The starting design was a nanobody directed at a type II toxin-antitoxin system RelE/ParE family toxin, and it sat against a largely helical face of that protein.

Target sequence: MAELNFHPSIYQEVQEAYSWYEQQAAGLGEVFIGELEAACESIRSLPETWPKFGKRTRRFLLTKFPYAVVYTPSTSTCHVVAVELNRFAVASKPGSFPRDQVD

Starting design: EVQLVESGGGVVQPGRSLRLSCAASGFTLRGYIMHWVRQAPGKGLEWIGNIFFSWIKEYNPSLKSLVTISRDDSTNTLYLQMNSLRAEDTAIYYCAREPFGTYNTDVNDFDSWGKGTLVTVSS

Computed backbone of the complex, before any changes:
Amino acid sequence: MAELNFHPSIYQEVQEAYSWYEQQAAGLGEVFIGELEAACESIRSLPETWPKFGKRTRRFLLTKFPYAVVYTPSTSTCHVVAVELNRFAVASKPGSFPRDQVD
Amino acid sequence: EVQLVESGGGVVQPGRSLRLSCAASGFTLRGYIMHWVRQAPGKGLEWIGNIFFSWIKEYNPSLKSLVTISRDDSTNTLYLQMNSLRAEDTAIYYCAREPFGTYNTDVNDFDSWGKGTLVTVSS
């Protein structure tokens, strides 16, 4: 199994997403974090399985949220470099940004 | 009121291990970035590491092999496991909370601190 390291920017990205979802509905941020944790476990277990995104990165798309985990695989360590809004999922809704679609 | 209370300090022999606890009240640890910091006698504050949720962690590189930070969200408690203790690990150990949205390791920016627990490593 690979070890995961997190780029420092991940802390703010995850904290902002969690807070935003909790503001939309109590417990929704918890669902987001649970899916994110499961995604990171999938990456750690099978780092070469997920779709390539750039020359050296791969991308794991979350199922219930329009977010992706972007990482660089390595033989012993995977570096998570972003937890970011998946533009293709969000852009398919006219006028959509995260705050508009909960009600 | 936000409160952080450290415990588990005391006198311990070199080479032994010790686990410190930090009980939080007035807020839920989940969702906050929490830190451990220590201060040896006559020295400045030294950042030990942080934890975000149960699985995003960062450590001071000089201490990484000696410490493990963990948390139990069901009891709202943060932990510091220290192994292979040395005399230079004698210090007051604090837990601290980072204000939302400011990610950094600058101890001057933390908005809540415990009173600390003293760990003395001596024969």

All structures and effects on binding described here were computed, not measured. Residues are numbered sequentially along each chain, without an antibody numbering scheme.

The binder's CDR2 loop laid Phe52, Phe53, Trp55 and Ile56 across a mostly nonpolar patch that included target Phe6, Tyr11, Val14, Tyr18 and Ile33, while binder Asn50 hydrogen-bonded to target Tyr11. In CDR1, Arg30 formed a salt bridge with target Glu30. The backbones of binder Gly31 and Gly101 bonded to target Gln15, and Phe100 and Tyr103 added packing from CDR3.

Each mutant was built on and compared with the reference, the best design up to that point. The starting design was the first reference.

## Tyr103→Val

Binder Tyr103 rested on target Pro8 and Tyr11. In the prediction, Tyr103→Val rendered the binder neither more nor less potent at binding, and the reference stayed. Valine touched target Gln12 instead, which may have offset the lost ring contacts.

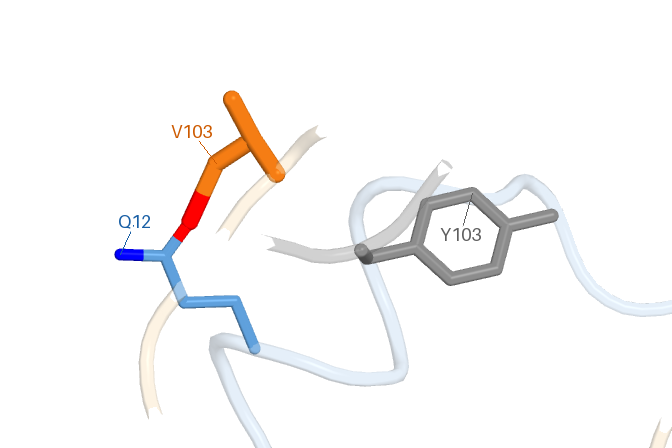
Tyr103→Val near target Gln12, with the old binder laid onto the new pose (old side chain gray, new orange, target blue). The close-ups each come from a single predicted structure, whose polar contacts are dashed; the text follows the consensus of the predictions, so the two can differ.

## Phe53→Gly/Trp55→Ile

Binder Phe53 lay against target Tyr18 and Ile33, while Trp55 covered target Phe6, Leu36, Glu37 and Cys40 and hydrogen-bonded to that glutamate. Phe53→Gly/Trp55→Ile seemed to diminish predicted affinity. The mutant could not be placed reliably, probably because losing both rings removed too much nonpolar surface.

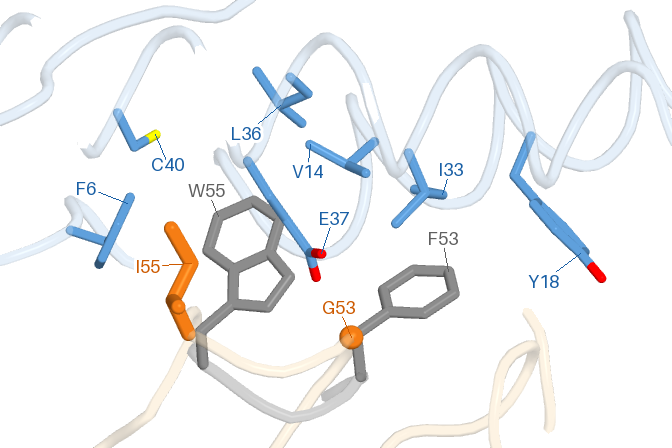
Phe53→Gly/Trp55→Ile with target Phe6, Val14, Tyr18, Ile33, Leu36, Glu37 and Cys40.

## Phe52→Leu

Binder Phe52 contacted target Tyr11, Val14 and Gln15. After Phe52→Leu, the binder showed a computed gain in affinity and became the reference. Leucine kept the same partners, while binder Ile33 reached target Gln15 and framework Lys64 formed a salt bridge with target Glu3. A smaller but still hydrophobic side chain may have let the surfaces settle closer.

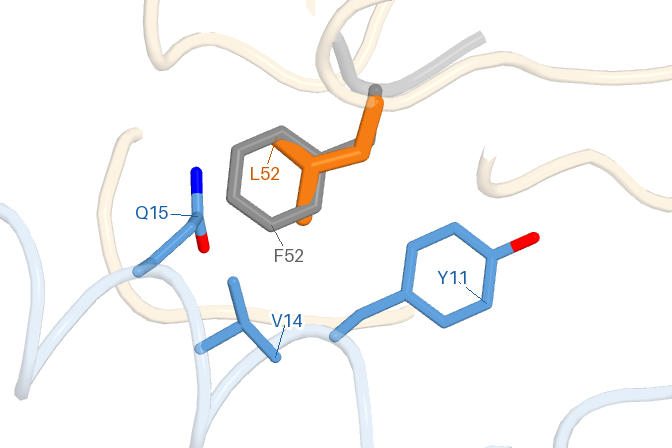
Phe52→Leu beside target Tyr11, Val14 and Gln15.

## Arg30→Leu/Ile56→Val

Binder Arg30 paired with target Glu30, and binder Ile56 touched target Phe6, Tyr11 and Val14. With Arg30→Leu/Ile56→Val, affinity was expected to decrease sharply. The leucine met target Tyr18 and Glu30 without a salt bridge, and the valine fell short of target Val14. Binder Phe100 and Gly101 also lost their contacts with target Gln15. Lost charge pairing and looser packing could both have contributed.

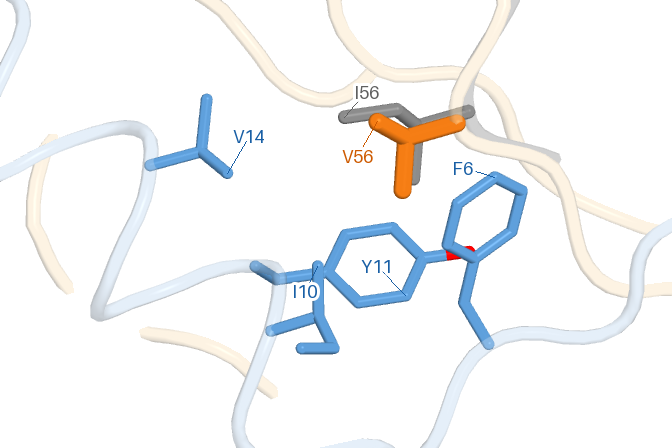
The Ile56→Val mutation among target Phe6, Ile10, Tyr11 and Val14.

## Leu52→Ser

Binder Leu52 sat against target Tyr11, Val14 and Gln15. Carrying Leu52→Ser, the binder was predicted to bind far less readily. No dependable pose emerged. Small, polar serine presumably could not cover the nonpolar surface that leucine had buried.

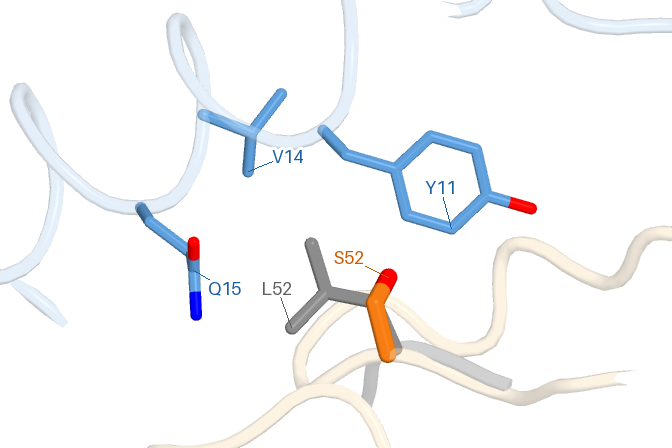
Leu52→Ser laid onto the earlier design's pose, with target Tyr11, Val14 and Gln15.

## Gly101→Glu

The backbone of binder Gly101 hydrogen-bonded to target Gln12 and Gln15. Gly101→Glu rendered the modelled binder much less potent at binding. Glutamate made no lasting contact with the target, suggesting that the loop could approach the helix closely here because glycine has no side chain to accommodate.

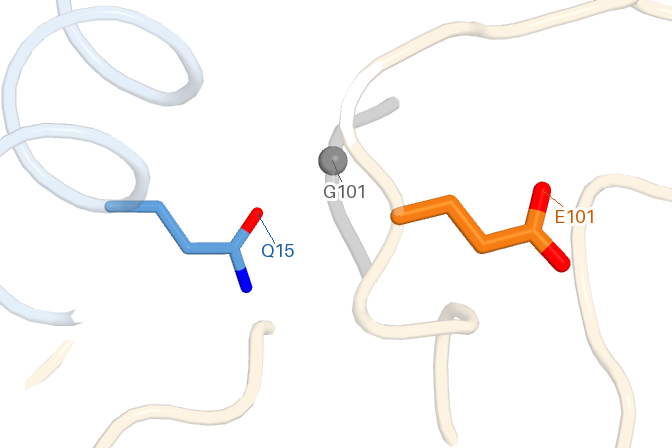
Gly101→Glu with target Gln15.

## Phe53→Glu

In the reference, binder Phe53 touched target Val14, Tyr18 and Ile33. Phe53→Glu seemed to diminish computed affinity greatly, and the binder's placement became uncertain. Burying a carboxylate among nonpolar side chains strips away its water with little in return, a likely cause of the loss.

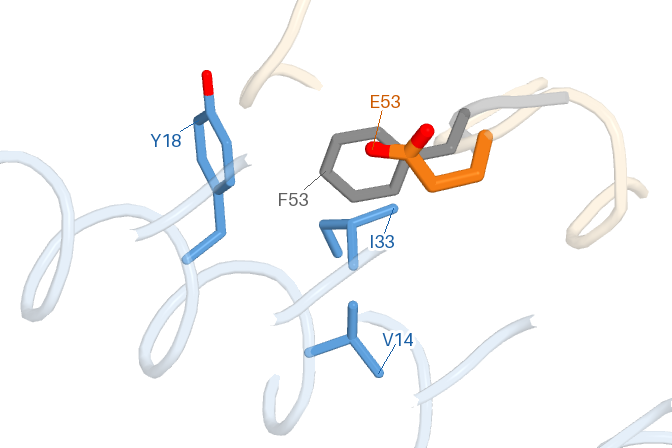
Phe53→Glu with target Val14, Tyr18 and Ile33.

## Ile56→Asp

Binder Ile56 nestled against target Phe6, Tyr11 and Val14. After Ile56→Asp, the binder showed a large predicted loss in affinity relative to the reference. It had no reliable pose, and the short, charged aspartate was probably a poor match for these hydrophobic neighbours.

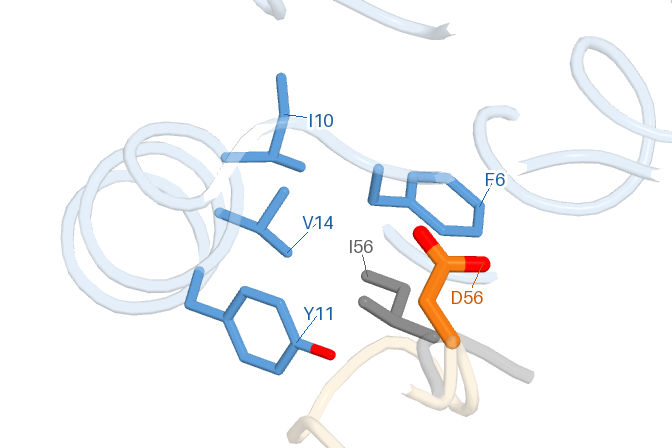
Ile56→Asp laid onto the earlier design's pose, with target Phe6, Ile10, Tyr11 and Val14.

## Arg30→Glu/Phe53→Leu

Binder Arg30 bridged to target Glu30, and binder Phe53 covered target Val14, Tyr18 and Ile33. With Arg30→Glu/Phe53→Leu, affinity was expected to fall steeply. The complex was too uncertain to assign contacts. Repulsion between the glutamates and reduced coverage by leucine were both plausible, but neither mutation was tested alone.

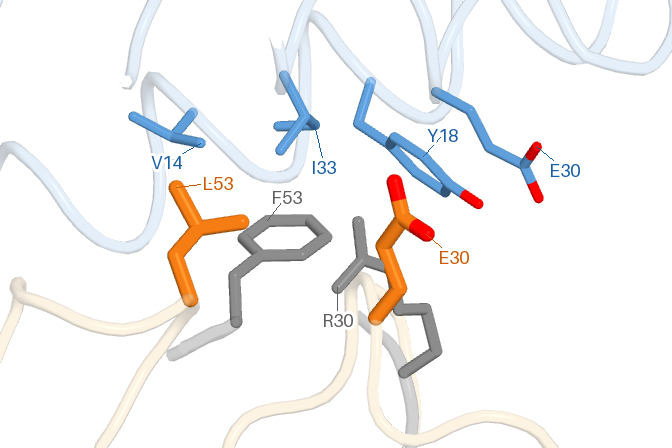
Arg30→Glu/Phe53→Leu with target Val14, Tyr18, Glu30 and Ile33.

## Phe53→Gly

Phe53→Gly removed the binder ring that lay on target Val14, Tyr18 and Ile33. The binder now bound less readily in the prediction. Glycine held no steady contact, and binder Leu52 and Ile56 lost touch with target Gln15 and Val14, respectively. New bonds from binder Arg30 and Ser54 to target Glu37 apparently did not make up for the missing packing.

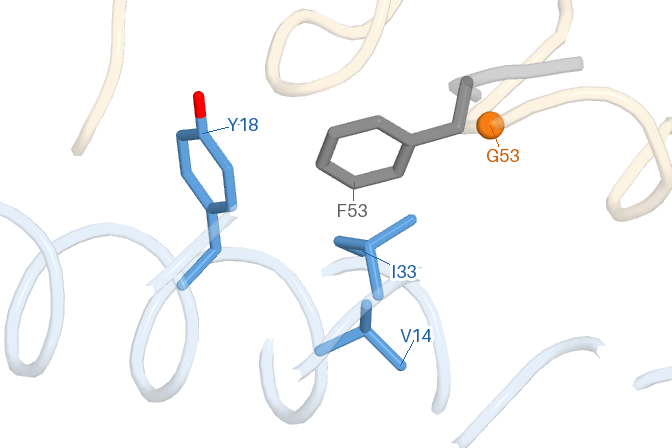
Phe53→Gly with target Val14, Tyr18 and Ile33.

## Phe53→Val

Phe53→Val put a small branched side chain where the binder had spanned target Val14, Tyr18 and Ile33. It rendered the binder less potent in modelled binding. Valine reached only target Ile33, which suggested that this position needed size as well as hydrophobicity.

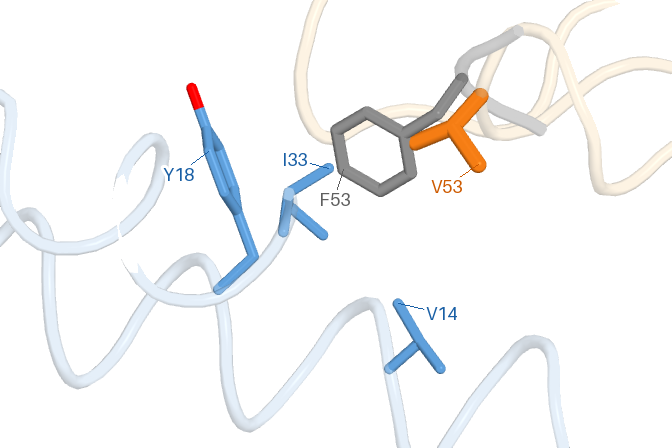
Phe53→Val with target Val14, Tyr18 and Ile33.

## Leu52→His

Binder Leu52 filled the space beside target Tyr11, Val14 and Gln15. Leu52→His seemed to diminish predicted affinity severely, leaving no trustworthy pose. Since phenylalanine had been accommodated here, histidine's polarity was a likelier cause than its bulk.

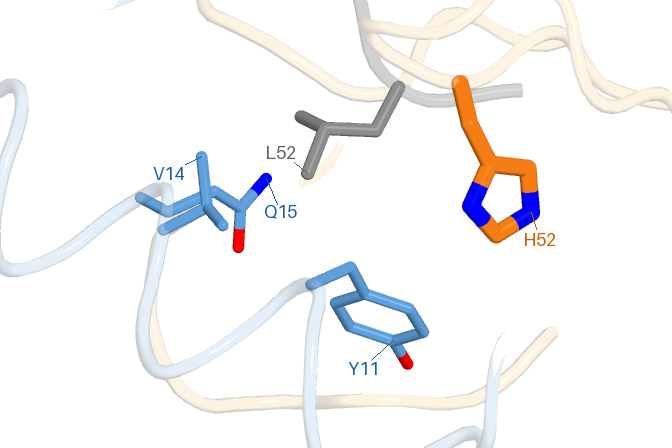
Leu52→His with target Tyr11, Val14 and Gln15.

## Ile33→Phe/Asn50→Arg

The binder's Ile33 touched target Tyr11 and Gln15, and its Asn50 both packed against and hydrogen-bonded to that tyrosine. After Ile33→Phe/Asn50→Arg, the binder showed a computed loss in affinity. Phenylalanine kept the same partners, but arginine only grazed target Tyr11, and binder Leu52 lost contact with it. Binder Glu58 gained a hydrogen bond to the tyrosine, yet the two larger residues may together have crowded the site.

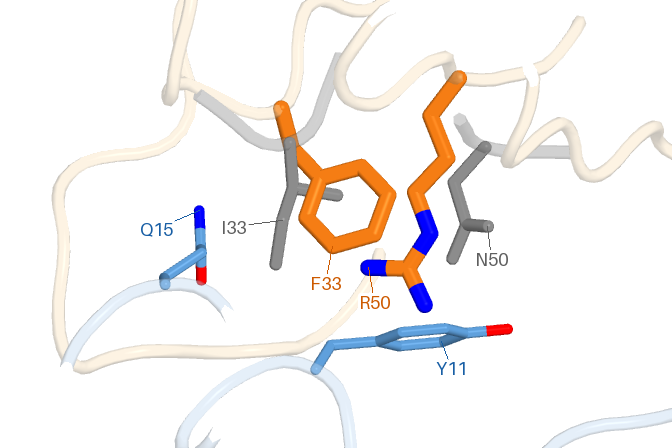
Ile33→Phe/Asn50→Arg with target Tyr11 and Gln15.

## Arg30→Tyr

Binder Arg30 met the target through its salt bridge to Glu30. With Arg30→Tyr, affinity was expected to increase, and this mutant became the reference. Tyrosine lay against target Tyr18 and Glu30. Its ring packing was perhaps worth more than a salt bridge that had to compete with water.

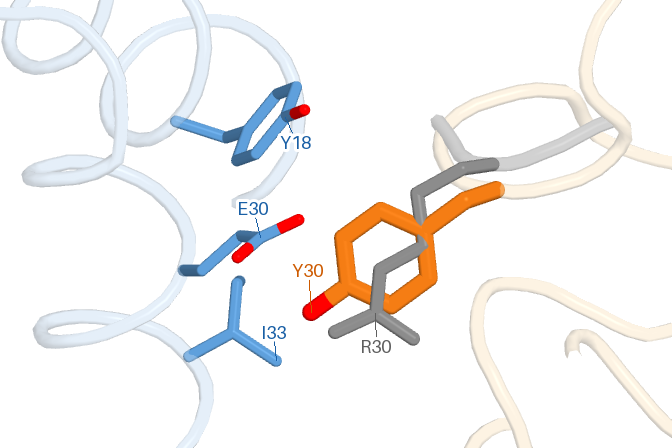
Arg30→Tyr with target Tyr18, Glu30 and Ile33.

## Leu29→Phe/Asn104→Ser

Neither Leu29 in the binder's CDR1 nor Asn104 in its CDR3 touched the target consistently. Carrying Leu29→Phe/Asn104→Ser, the binder was predicted to bind more readily, and both mutations entered the reference. The new residues made no steady target contact either, so the contacts did not explain the gain. One or both may have influenced loop shape.

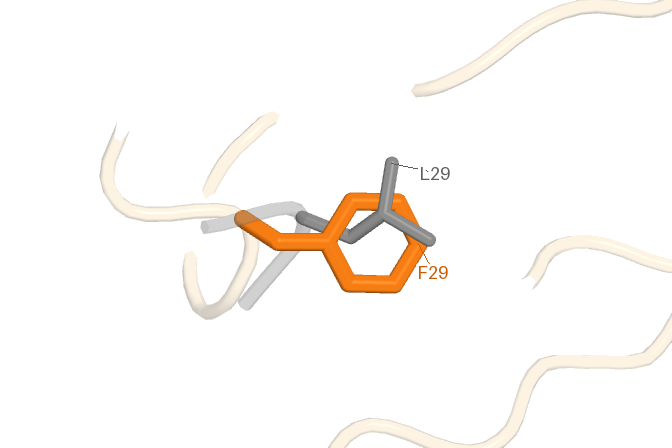
The Leu29→Phe mutation, with no target residue close enough to draw.

## Tyr30→Phe

Binder Tyr30 rested on target Tyr18 and Glu30. Tyr30→Phe rendered the binder less potent in predicted binding. Phenylalanine kept both partners and added target Ile33, while binder Tyr103 lost target Gln12. The hydroxyl may have suited the polar surroundings of target Glu30, although no specific hydrogen bond accounted for the difference.

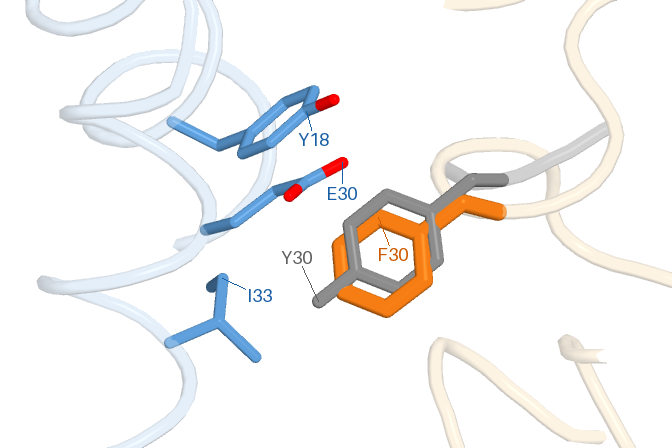
Tyr30→Phe with target Tyr18, Glu30 and Ile33.

## Tyr30→Arg/Phe53→Gly

Binder Tyr30 contacted target Tyr18 and Glu30, and binder Phe53 contacted target Val14, Tyr18 and Ile33. Tyr30→Arg/Phe53→Gly seemed to diminish modelled affinity. Arginine restored the salt bridge to target Glu30, but glycine offered no stable contact. Taking both rings off target Tyr18 probably hurt, in line with the single mutants at these positions.

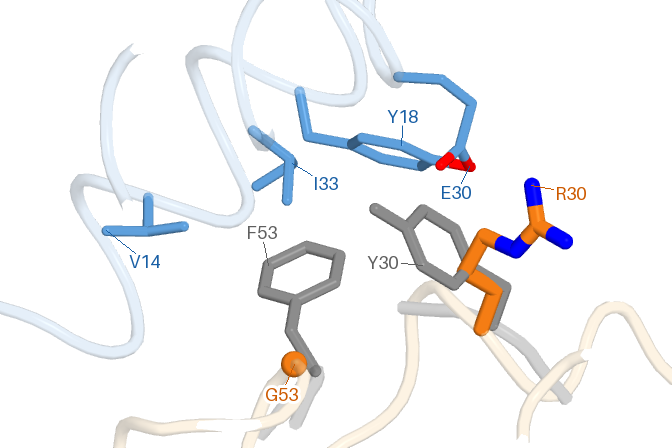
Tyr30→Arg/Phe53→Gly with target Val14, Tyr18, Glu30 and Ile33.

## Leu52→Ala/Gly101→Asp

In this reference, binder Leu52 touched target Tyr11 and Gln15, and the binder's Gly101 backbone bonded to target Gln12 and Gln15. After Leu52→Ala/Gly101→Asp, the binder showed a large computed loss in affinity and could not be positioned with confidence. Alanine may have left a gap and aspartate obstructed the CDR3 approach, though their effects were not separated.

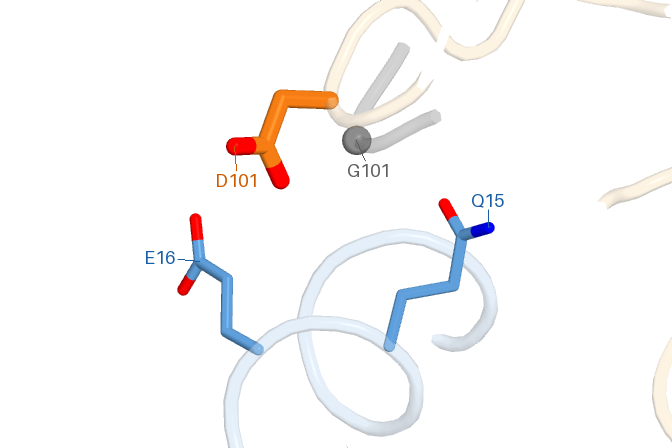
The Gly101→Asp mutation with target Gln15 and Glu16.

## Thr102→Ser

Binder Thr102 only brushed target Gln12 and Gln15. With Thr102→Ser, affinity was expected to stay put, and the reference kept threonine. Serine touched the same residues just as lightly, so the methyl group probably contributed little.

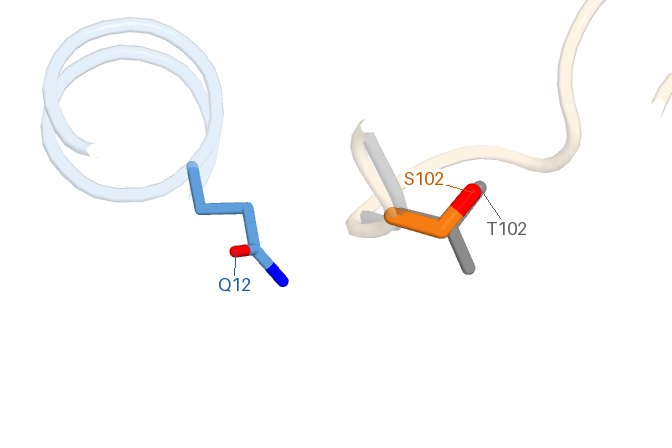
Thr102→Ser with target Gln12.

## The best design and what the target favored

The best design carried Leu29→Phe/Arg30→Tyr/Phe52→Leu/Asn104→Ser. It ranked far above the start in predicted binding, and its interface was modelled with confidence.

Final design: EVQLVESGGGVVQPGRSLRLSCAASGFTFYGYIMHWVRQAPGKGLEWIGNILFSWIKEYNPSLKSLVTISRDDSTNTLYLQMNSLRAEDTAIYYCAREPFGTYSTDVNDFDSWGKGTLVTVSS

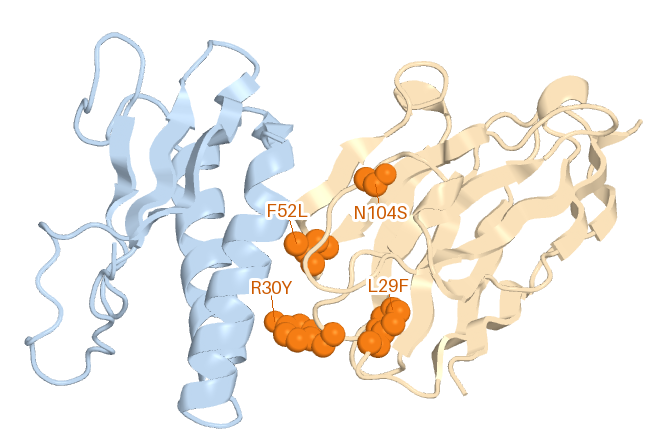
The whole final complex, with the target pale blue, the binder pale orange and side chains that differ from the start as orange spheres.

The predictions favored a hydrophobic CDR2 with side chains matched in size to the target. Leucine did best at binder position 52, against target Tyr11 and Gln15, and phenylalanine at 53, across target Val14, Tyr18 and Ile33. Binder Ile56 and Trp55 extended the packing to target Phe6, although the tryptophan was never changed alone. At binder position 30, beside target Tyr18 and Glu30, tyrosine was preferred to both arginine and phenylalanine.

Around this core, the favored design kept binder Gly101 for its backbone bonds to target Gln12 and Gln15, and binder Ile33 and Asn50 against target Tyr11. Binder Phe29 and Ser104 were favored as a pair, while serine at 102 and valine at 103 were tolerated. The binder changes that the predictions argued against most clearly were polar or charged side chains at 52, 53 and 56, small ones at 53, and an acidic residue in place of Gly101.